Mutating a nanobody against a Streptomyces peptidase inhibitor family I36 protein

Target sequence: MKDKMIISKRAVQTAVAVACAVFGLAGPASASTAGANACTSGNSCASISGLTGHAAANNNGADCAYKNLCLYTGTNYTGTRYDLYSCKTYYLLKWYGNGSYVNNETANAVANYYDENGGYLHSDVPGMKSGQMDYSPVWSVRNC

Starting nanobody sequence: EVQLVESGGGLVQAGGSLRLSCVASGINISNNLIAWYRQPPGNERDWVATIQRGRIFIADSVKGRFTVSRDNAKNTLYLQMNSLEPEDTATYYCWDAQRDIWGQGTLVTVSS

Backbone model:
Amino acid sequence: MKDKMIISKRAVQTAVAVACAVFGLAGPASASTAGANACTSGNSCASISGLTGHAAANNNGADCAYKNLCLYTGTNYTGTRYDLYSCKTYYLLKWYGNGSYVNNETANAVANYYDENGGYLHSDVPGMKSGQMDYSPVWSVRNC
Amino acid sequence: EVQLVESGGGLVQAGGSLRLSCVASGINISNNLIAWYRQPPGNERDWVATIQRGRIFIADSVKGRFTVSRDNAKNTLYLQMNSLEPEDTATYYCWDAQRDIWGQGTLVTVSS
């Protein structure tokens, strides 16, 4: 059921253990992998449906290419970068904590963020960026 | 009809101040996302500031020098620009994201 795949964010609040020491160092491709790390808080298992994540270059978001909205699983443009290029709705999976973003979209684009019920949360526009954004209420984003 | 009209631009010495106005008609600035952009001569538009539902966001390059305020009775957004530098020379625009409407722009020239 499509609803159950999208709703998986809800089920994970039971164990508040730990994963603080695990990090960033090991590598880019493992950012969305749940292996030995707890996927109950933070963004270590975060992904965006249909997208491949890329290791952030740790250059203050300069790695976000033109025409993209870039969402980062780590604060200050670190962790795994997801590049949202197409005008459509993207679904965030297991984003439970603070990350960051760069909006490097073309002029007149707007990124709109929604909660689990489709309720509007906030927007950003081309040229905006933030080193800290709370993704825990965010279920989807539409960048058009 | 929806309109945005900028004013308050002009020539100013480096270190000086200007206040720009964006007067809106046909929209309520407290309900819409309104952004300030600037276009330096021969360059692309750069984001300066955004107001959305009372929240204000300011670009790092101008943080601490520029501030934003509004007057709901006049449906007007202000950009207060202090400690101006030659690099702030640009045409300044306001933009309503929901209706995709730009003002005509107001030129700011900062001389050294």

The site comprises target strand residues V110, L121, H122, S123, G127 and M128 and loop residues N108, A109, Y120, V125 and P126. Numbering runs sequentially along each chain, without an antibody scheme. All structures and effects on binding here are computed rather than measured.

In the starting binder, our first lead, CDR1 reaches target S123 and V125, CDR2 meets Y120, S123 and M128, and CDR3 covers N108, V110 and V125. Framework residues contact N108 and P126 through M128. Mutations always refer to the binder, and each mutant is built on and compared with the current lead.

Introducing T50P + R55P + D100S sharply lowers predicted affinity. In the lead, T50 rests against target M128, R55 grazes H122 and D100 hydrogen-bonds to N108. The mutant cannot be placed reliably. Prolines may distort CDR2, though the effects cannot be separated.

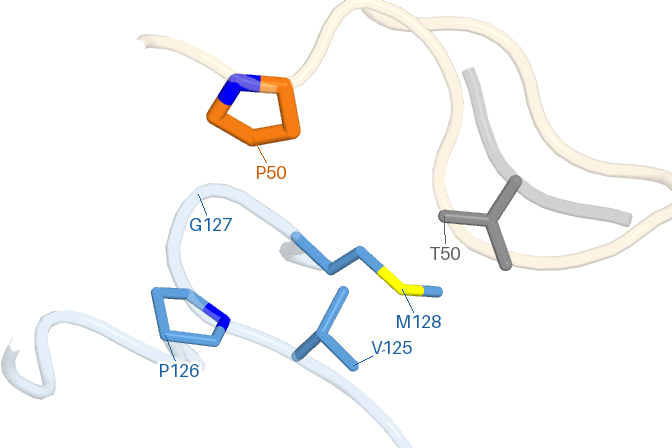
T50P, overlaid on the lead's pose near target V125 through M128, with the old side chain gray, the new one orange and target residues blue. In every panel, a dashed line is a polar contact in that particular model; the text counts only contacts that most of the models share.

The W95Q variant is a drop, predicted to bind far worse. W95 in CDR3 spans target N108, V110 and V125, and with glutamine no dependable pose emerges. A smaller, polar side chain probably cannot replace the broad indole ring against the valines.

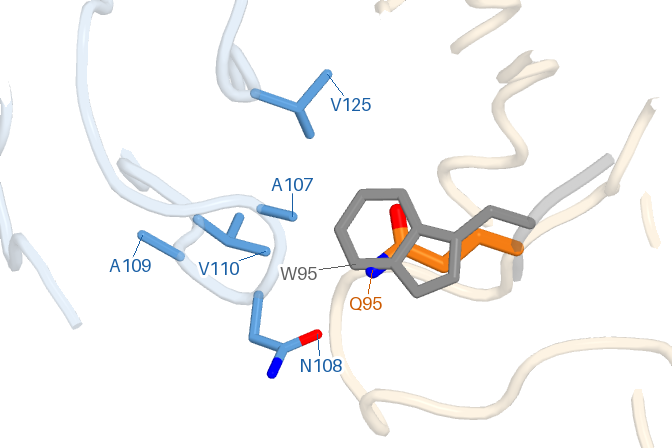
W95Q beside target N108, V110 and V125.

The R53M + F57M + W95P variant shows greatly reduced predicted binding and no settled pose. Binder R53 only brushes target Y120, but F57 lies against M128. Losing W95 may be enough to explain the result, so we learn little about the methionines.

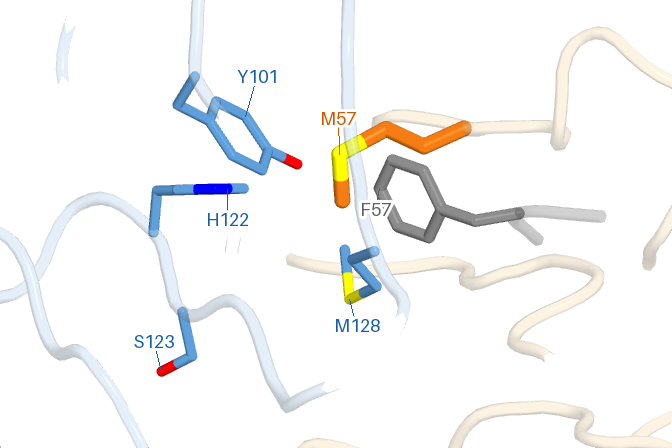
F57M near target H122, S123 and M128.

Introducing L33M + R53M + W95Y also cuts predicted affinity sharply, leaving the pose uncertain. L33 in CDR1 normally touches target S123 and V125. Tyrosine keeps position 95 aromatic but may cover too little surface, although the accompanying mutations could share the blame.

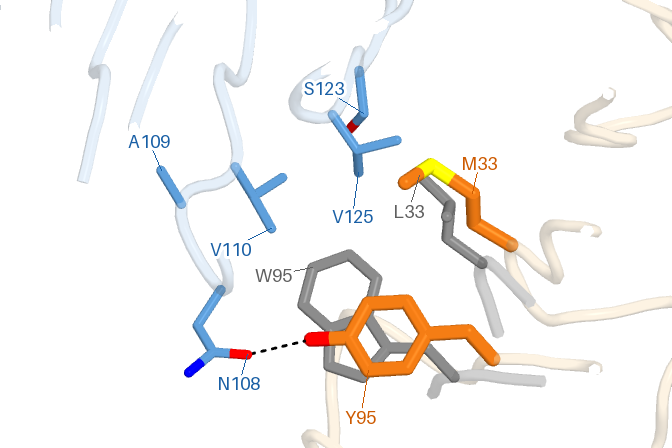
L33M + W95Y near target N108, V110, S123 and V125.

The L33F + Q52H + A97M variant is dropped, with far worse modelled binding and no reliable placement. The lead's Q52 hydrogen-bonds to target Y120 and S123, while A97 just reaches V110. Extra bulk at 33 and 97 could crowd the interface, and histidine may miss glutamine's bonds.

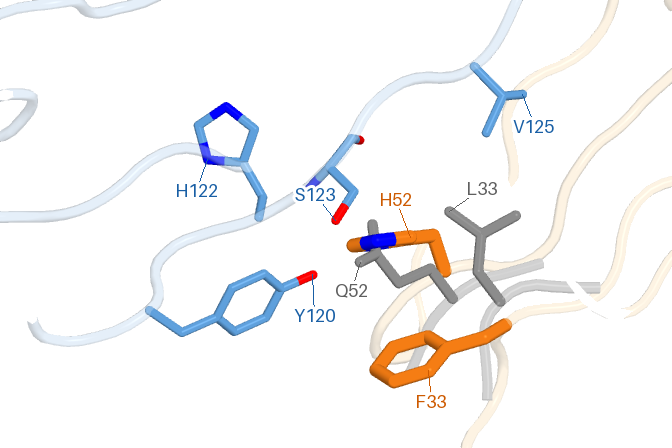
Q52H + L33F, overlaid on the lead's pose near target Y120, H122, S123 and V125.

The T50E + F57G variant shows much weaker predicted binding, and its position is unresolved. Both original residues contact target M128. Setting a charge beside that greasy side chain while removing a neighbouring ring plausibly spoils the patch.

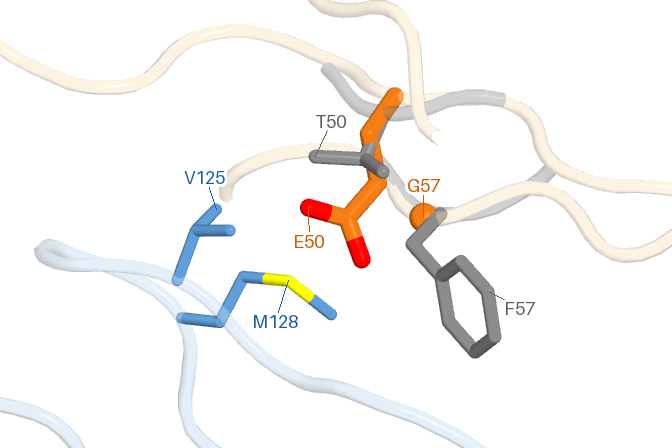
T50E + F57G, overlaid on the lead's pose near target V125 and M128.

Introducing T50S lowers predicted affinity, and the pose becomes unreliable. Serine keeps threonine's hydroxyl but lacks its methyl group, which suggests that this small nonpolar branch helps the fit against target M128.

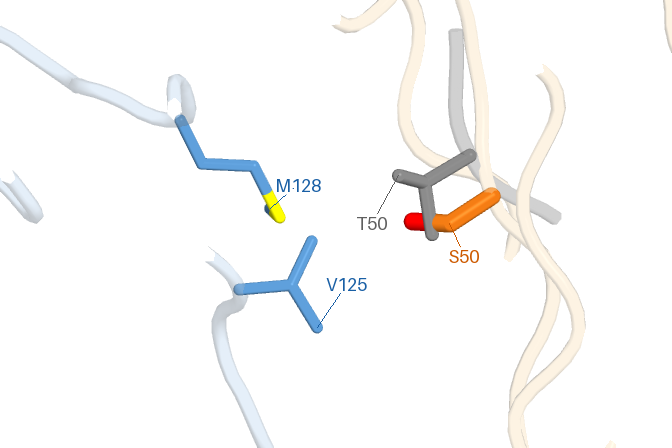
T50S beside target V125 and M128.

The I34L + Q52E + Q98K variant brings no clear predicted gain or loss and is not adopted. Binder E52 keeps the hydrogen bonds to target Y120 and S123, adds one to the S123 backbone and nestles against H122. Positions 34 and 98 make no lasting contact before or after. More contacts need not mean a better prediction.

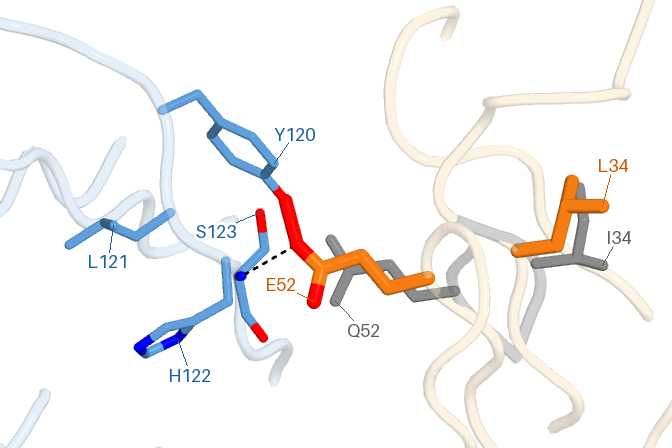
Q52E + I34L, with target Y120 through S123.

The T50L variant shows greatly reduced predicted binding, with no trustworthy pose. Leucine might seem a natural partner for target M128, but it is larger and lacks the hydroxyl. Together with T50S, this suggests that the position needs threonine's particular size and shape.

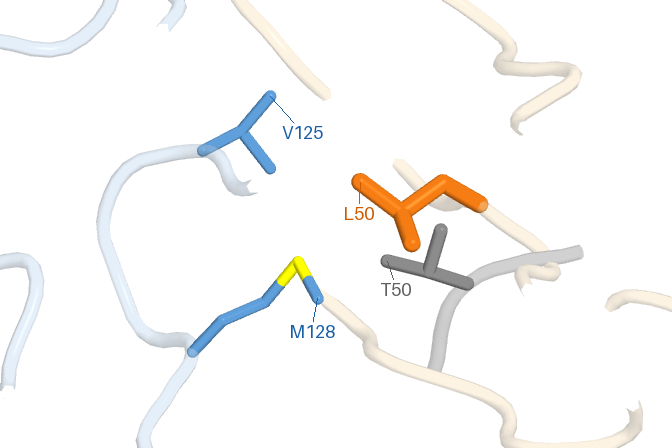
T50L beside target V125 and M128.

Introducing T50S + R53K + R55Q lowers predicted affinity and unsettles the pose. The binder's arginines only skim target Y120 and H122. Since T50S alone gives a similar decline, it could account for this one.

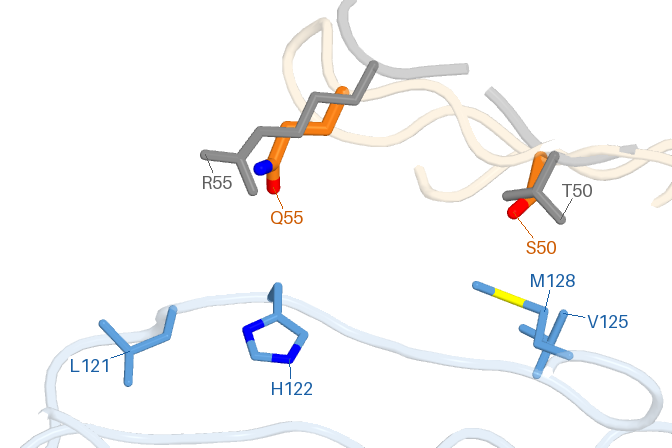
T50S + R55Q near target L121, H122, V125 and M128.

The Q52D + D100I variant is a keeper, predicted to bind far better, and becomes the current lead. Binder D52 retains the hydrogen bond to target Y120 but loses the one to S123. I100 stays against N108 without aspartate's hydrogen bond. Meanwhile, binder R53 gains a hydrogen bond to Y120, and W95 gains one to N108. Shortening one side chain and removing a charge from the other may let these neighbours settle, but neither mutation can be credited alone.

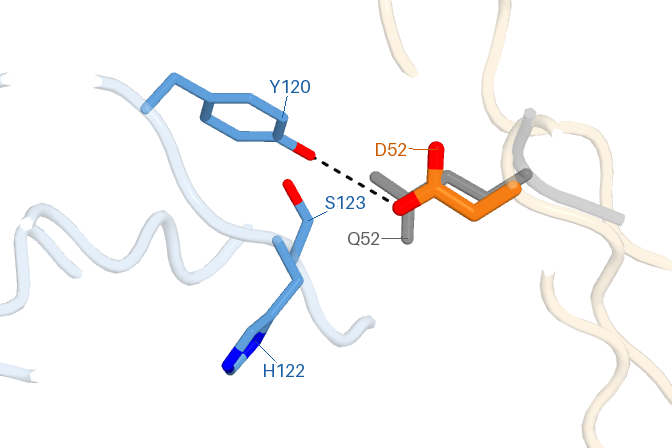
Q52D with target Y120, H122 and S123.

The D52E + R55Q variant shows reduced predicted binding. Binder E52 reaches target S123 and H122 as well as Y120, and F57 and W95 add contacts with H122 and V110, respectively. However, Q55 loses arginine's contact with H122, and R53 loses its hydrogen bond to Y120. The longer acid, the missing arginine or both may be responsible.

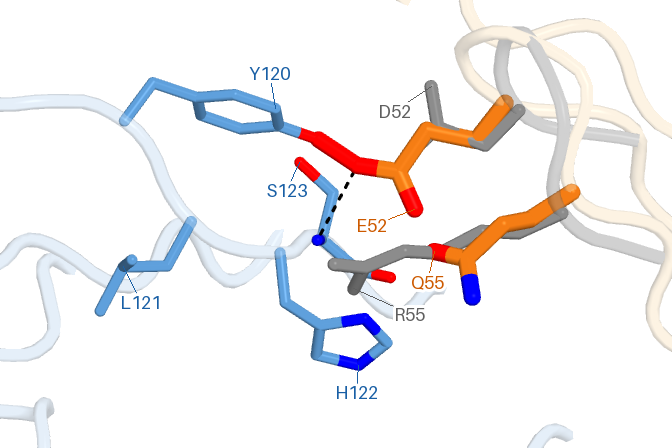
D52E + R55Q near target Y120 through S123.

Introducing T50S + R53F + I100V sharply lowers predicted affinity, and no convincing pose remains. Phenylalanine cannot reproduce R53's hydrogen bond to target Y120, and valine offers N108 less surface. Both may add to the cost already seen for T50S.

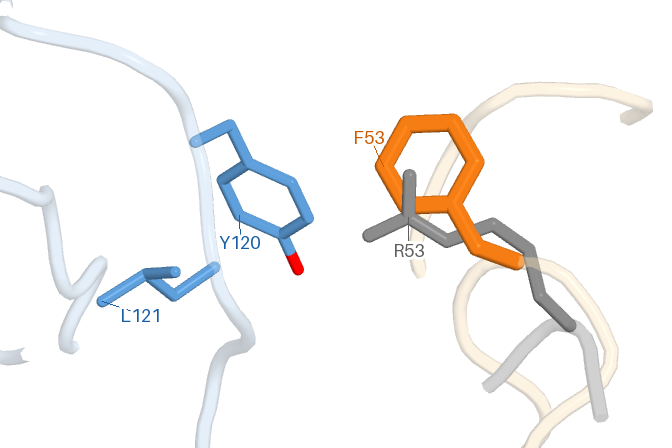
R53F beside target Y120 and L121.

The L33V + G54S + F57Y variant is kept as the current lead, with better predicted binding. Binder V33 touches target S123 but no longer V125, Y57 preserves the aromatic contact with M128, and position 54 still makes no steady contact. Binder D52 gains a hydrogen bond to the S123 backbone and A97 settles against V110, although R53 loses its bond to Y120. The smaller valine may permit a closer approach, but it is not tested alone.

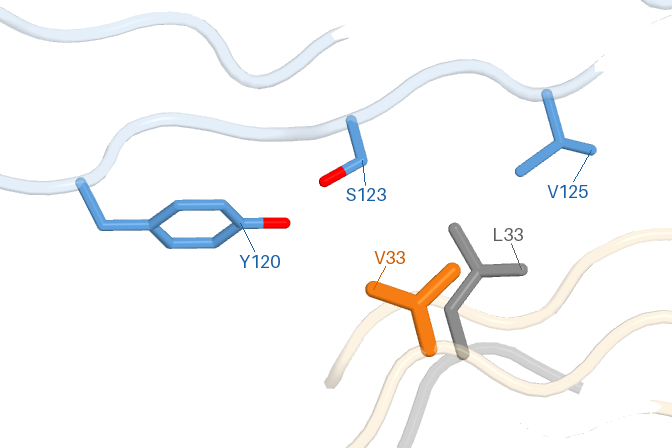
L33V near target Y120, S123 and V125.

The A35Y + R53Q + Y57V variant shows far weaker predicted binding and cannot be positioned with confidence. Binder A35 lies just within reach of target V125, where tyrosine may not fit. The other mutations remove the arginine beside Y120 and the ring beside M128.

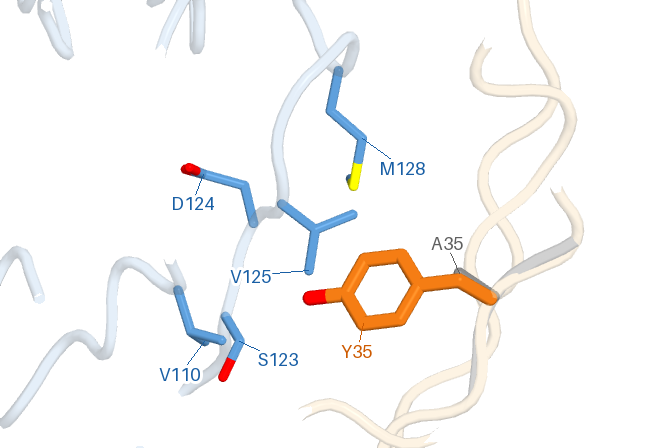
A35Y, overlaid on the lead's pose near target V110, S123, V125 and M128.

Introducing D52I + R53L + W95Y lowers predicted affinity. Binder I52 touches target Y120 and S123 but cannot hydrogen-bond to them, and L53 loses Y120. Y95 only grazes N108 and A109, giving up both valines, while A97 leaves V110. Y57's new contact with H122 apparently does not compensate.

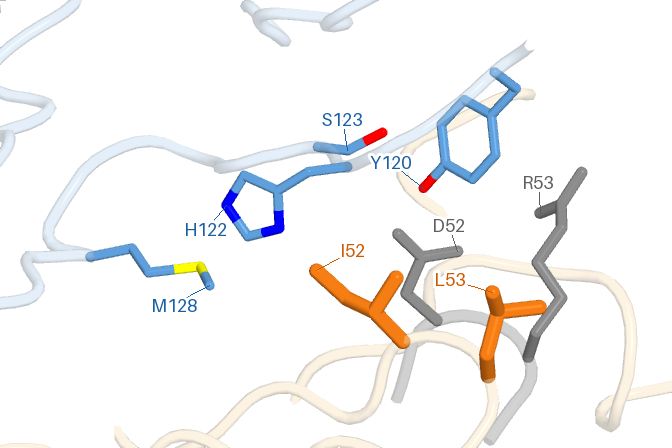
D52I + R53L near target Y120, H122, S123 and M128.

The Q98N variant is a keeper, predicted to bind better, and becomes the current lead. Neither residue at this CDR3 position makes sustained contact with the target, so the contacts do not explain the gain.

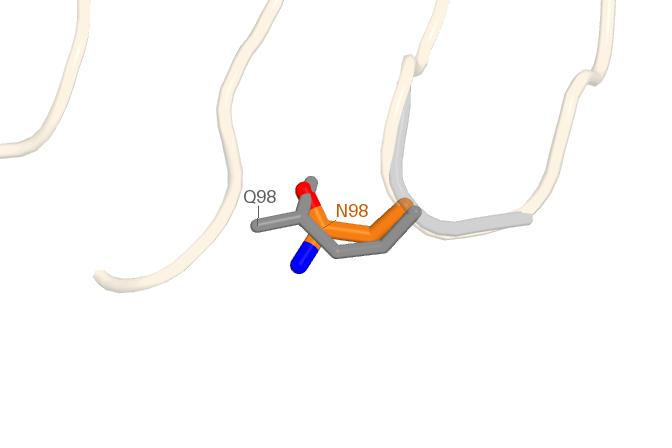
Q98N, with no target residue close enough to be drawn.

The best design overall carries L33V + Q52D + G54S + F57Y + Q98N + D100I. It has a confidently modelled interface and is predicted to bind far better than the start.

Final sequence: EVQLVESGGGLVQAGGSLRLSCVASGINISNNVIAWYRQPPGNERDWVATIDRSRIYIADSVKGRFTVSRDNAKNTLYLQMNSLEPEDTATYYCWDANRIIWGQGTLVTVSS

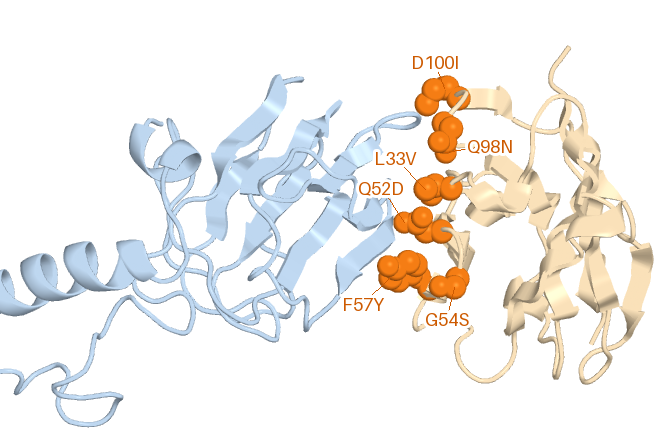
The final complex, with the target pale blue, the binder pale orange and side chains that differ from the start as orange spheres.

For this target, the predictions favor tryptophan at binder position 95, spanning target N108, V110 and V125, and threonine at 50 against M128. Single mutations support both choices. The framework contacts, never varied, are Y37 bonding to the target P126 backbone, W47 against G127 and M128, and W102 bonding to N108.

Other preferences are inferred from combined mutations. Around target Y120 through S123, the predictions favor a short hydrogen-bonding acid at binder 52, arginine at 53 against Y120, and arginine at 55, which touches H122 and bonds to the L121 backbone. They also favor an aromatic ring at 57 beside M128, isoleucine at 100 beside N108, and compact residues at 33 and 97, facing S123 and V110. Asparagine at 98 helps the prediction without a visible contact.

The predictions argue against replacing W95 or T50, even conservatively, and more tentatively against prolines in CDR2, losing the ring at 57, or adding bulk at 33, 35 and 97.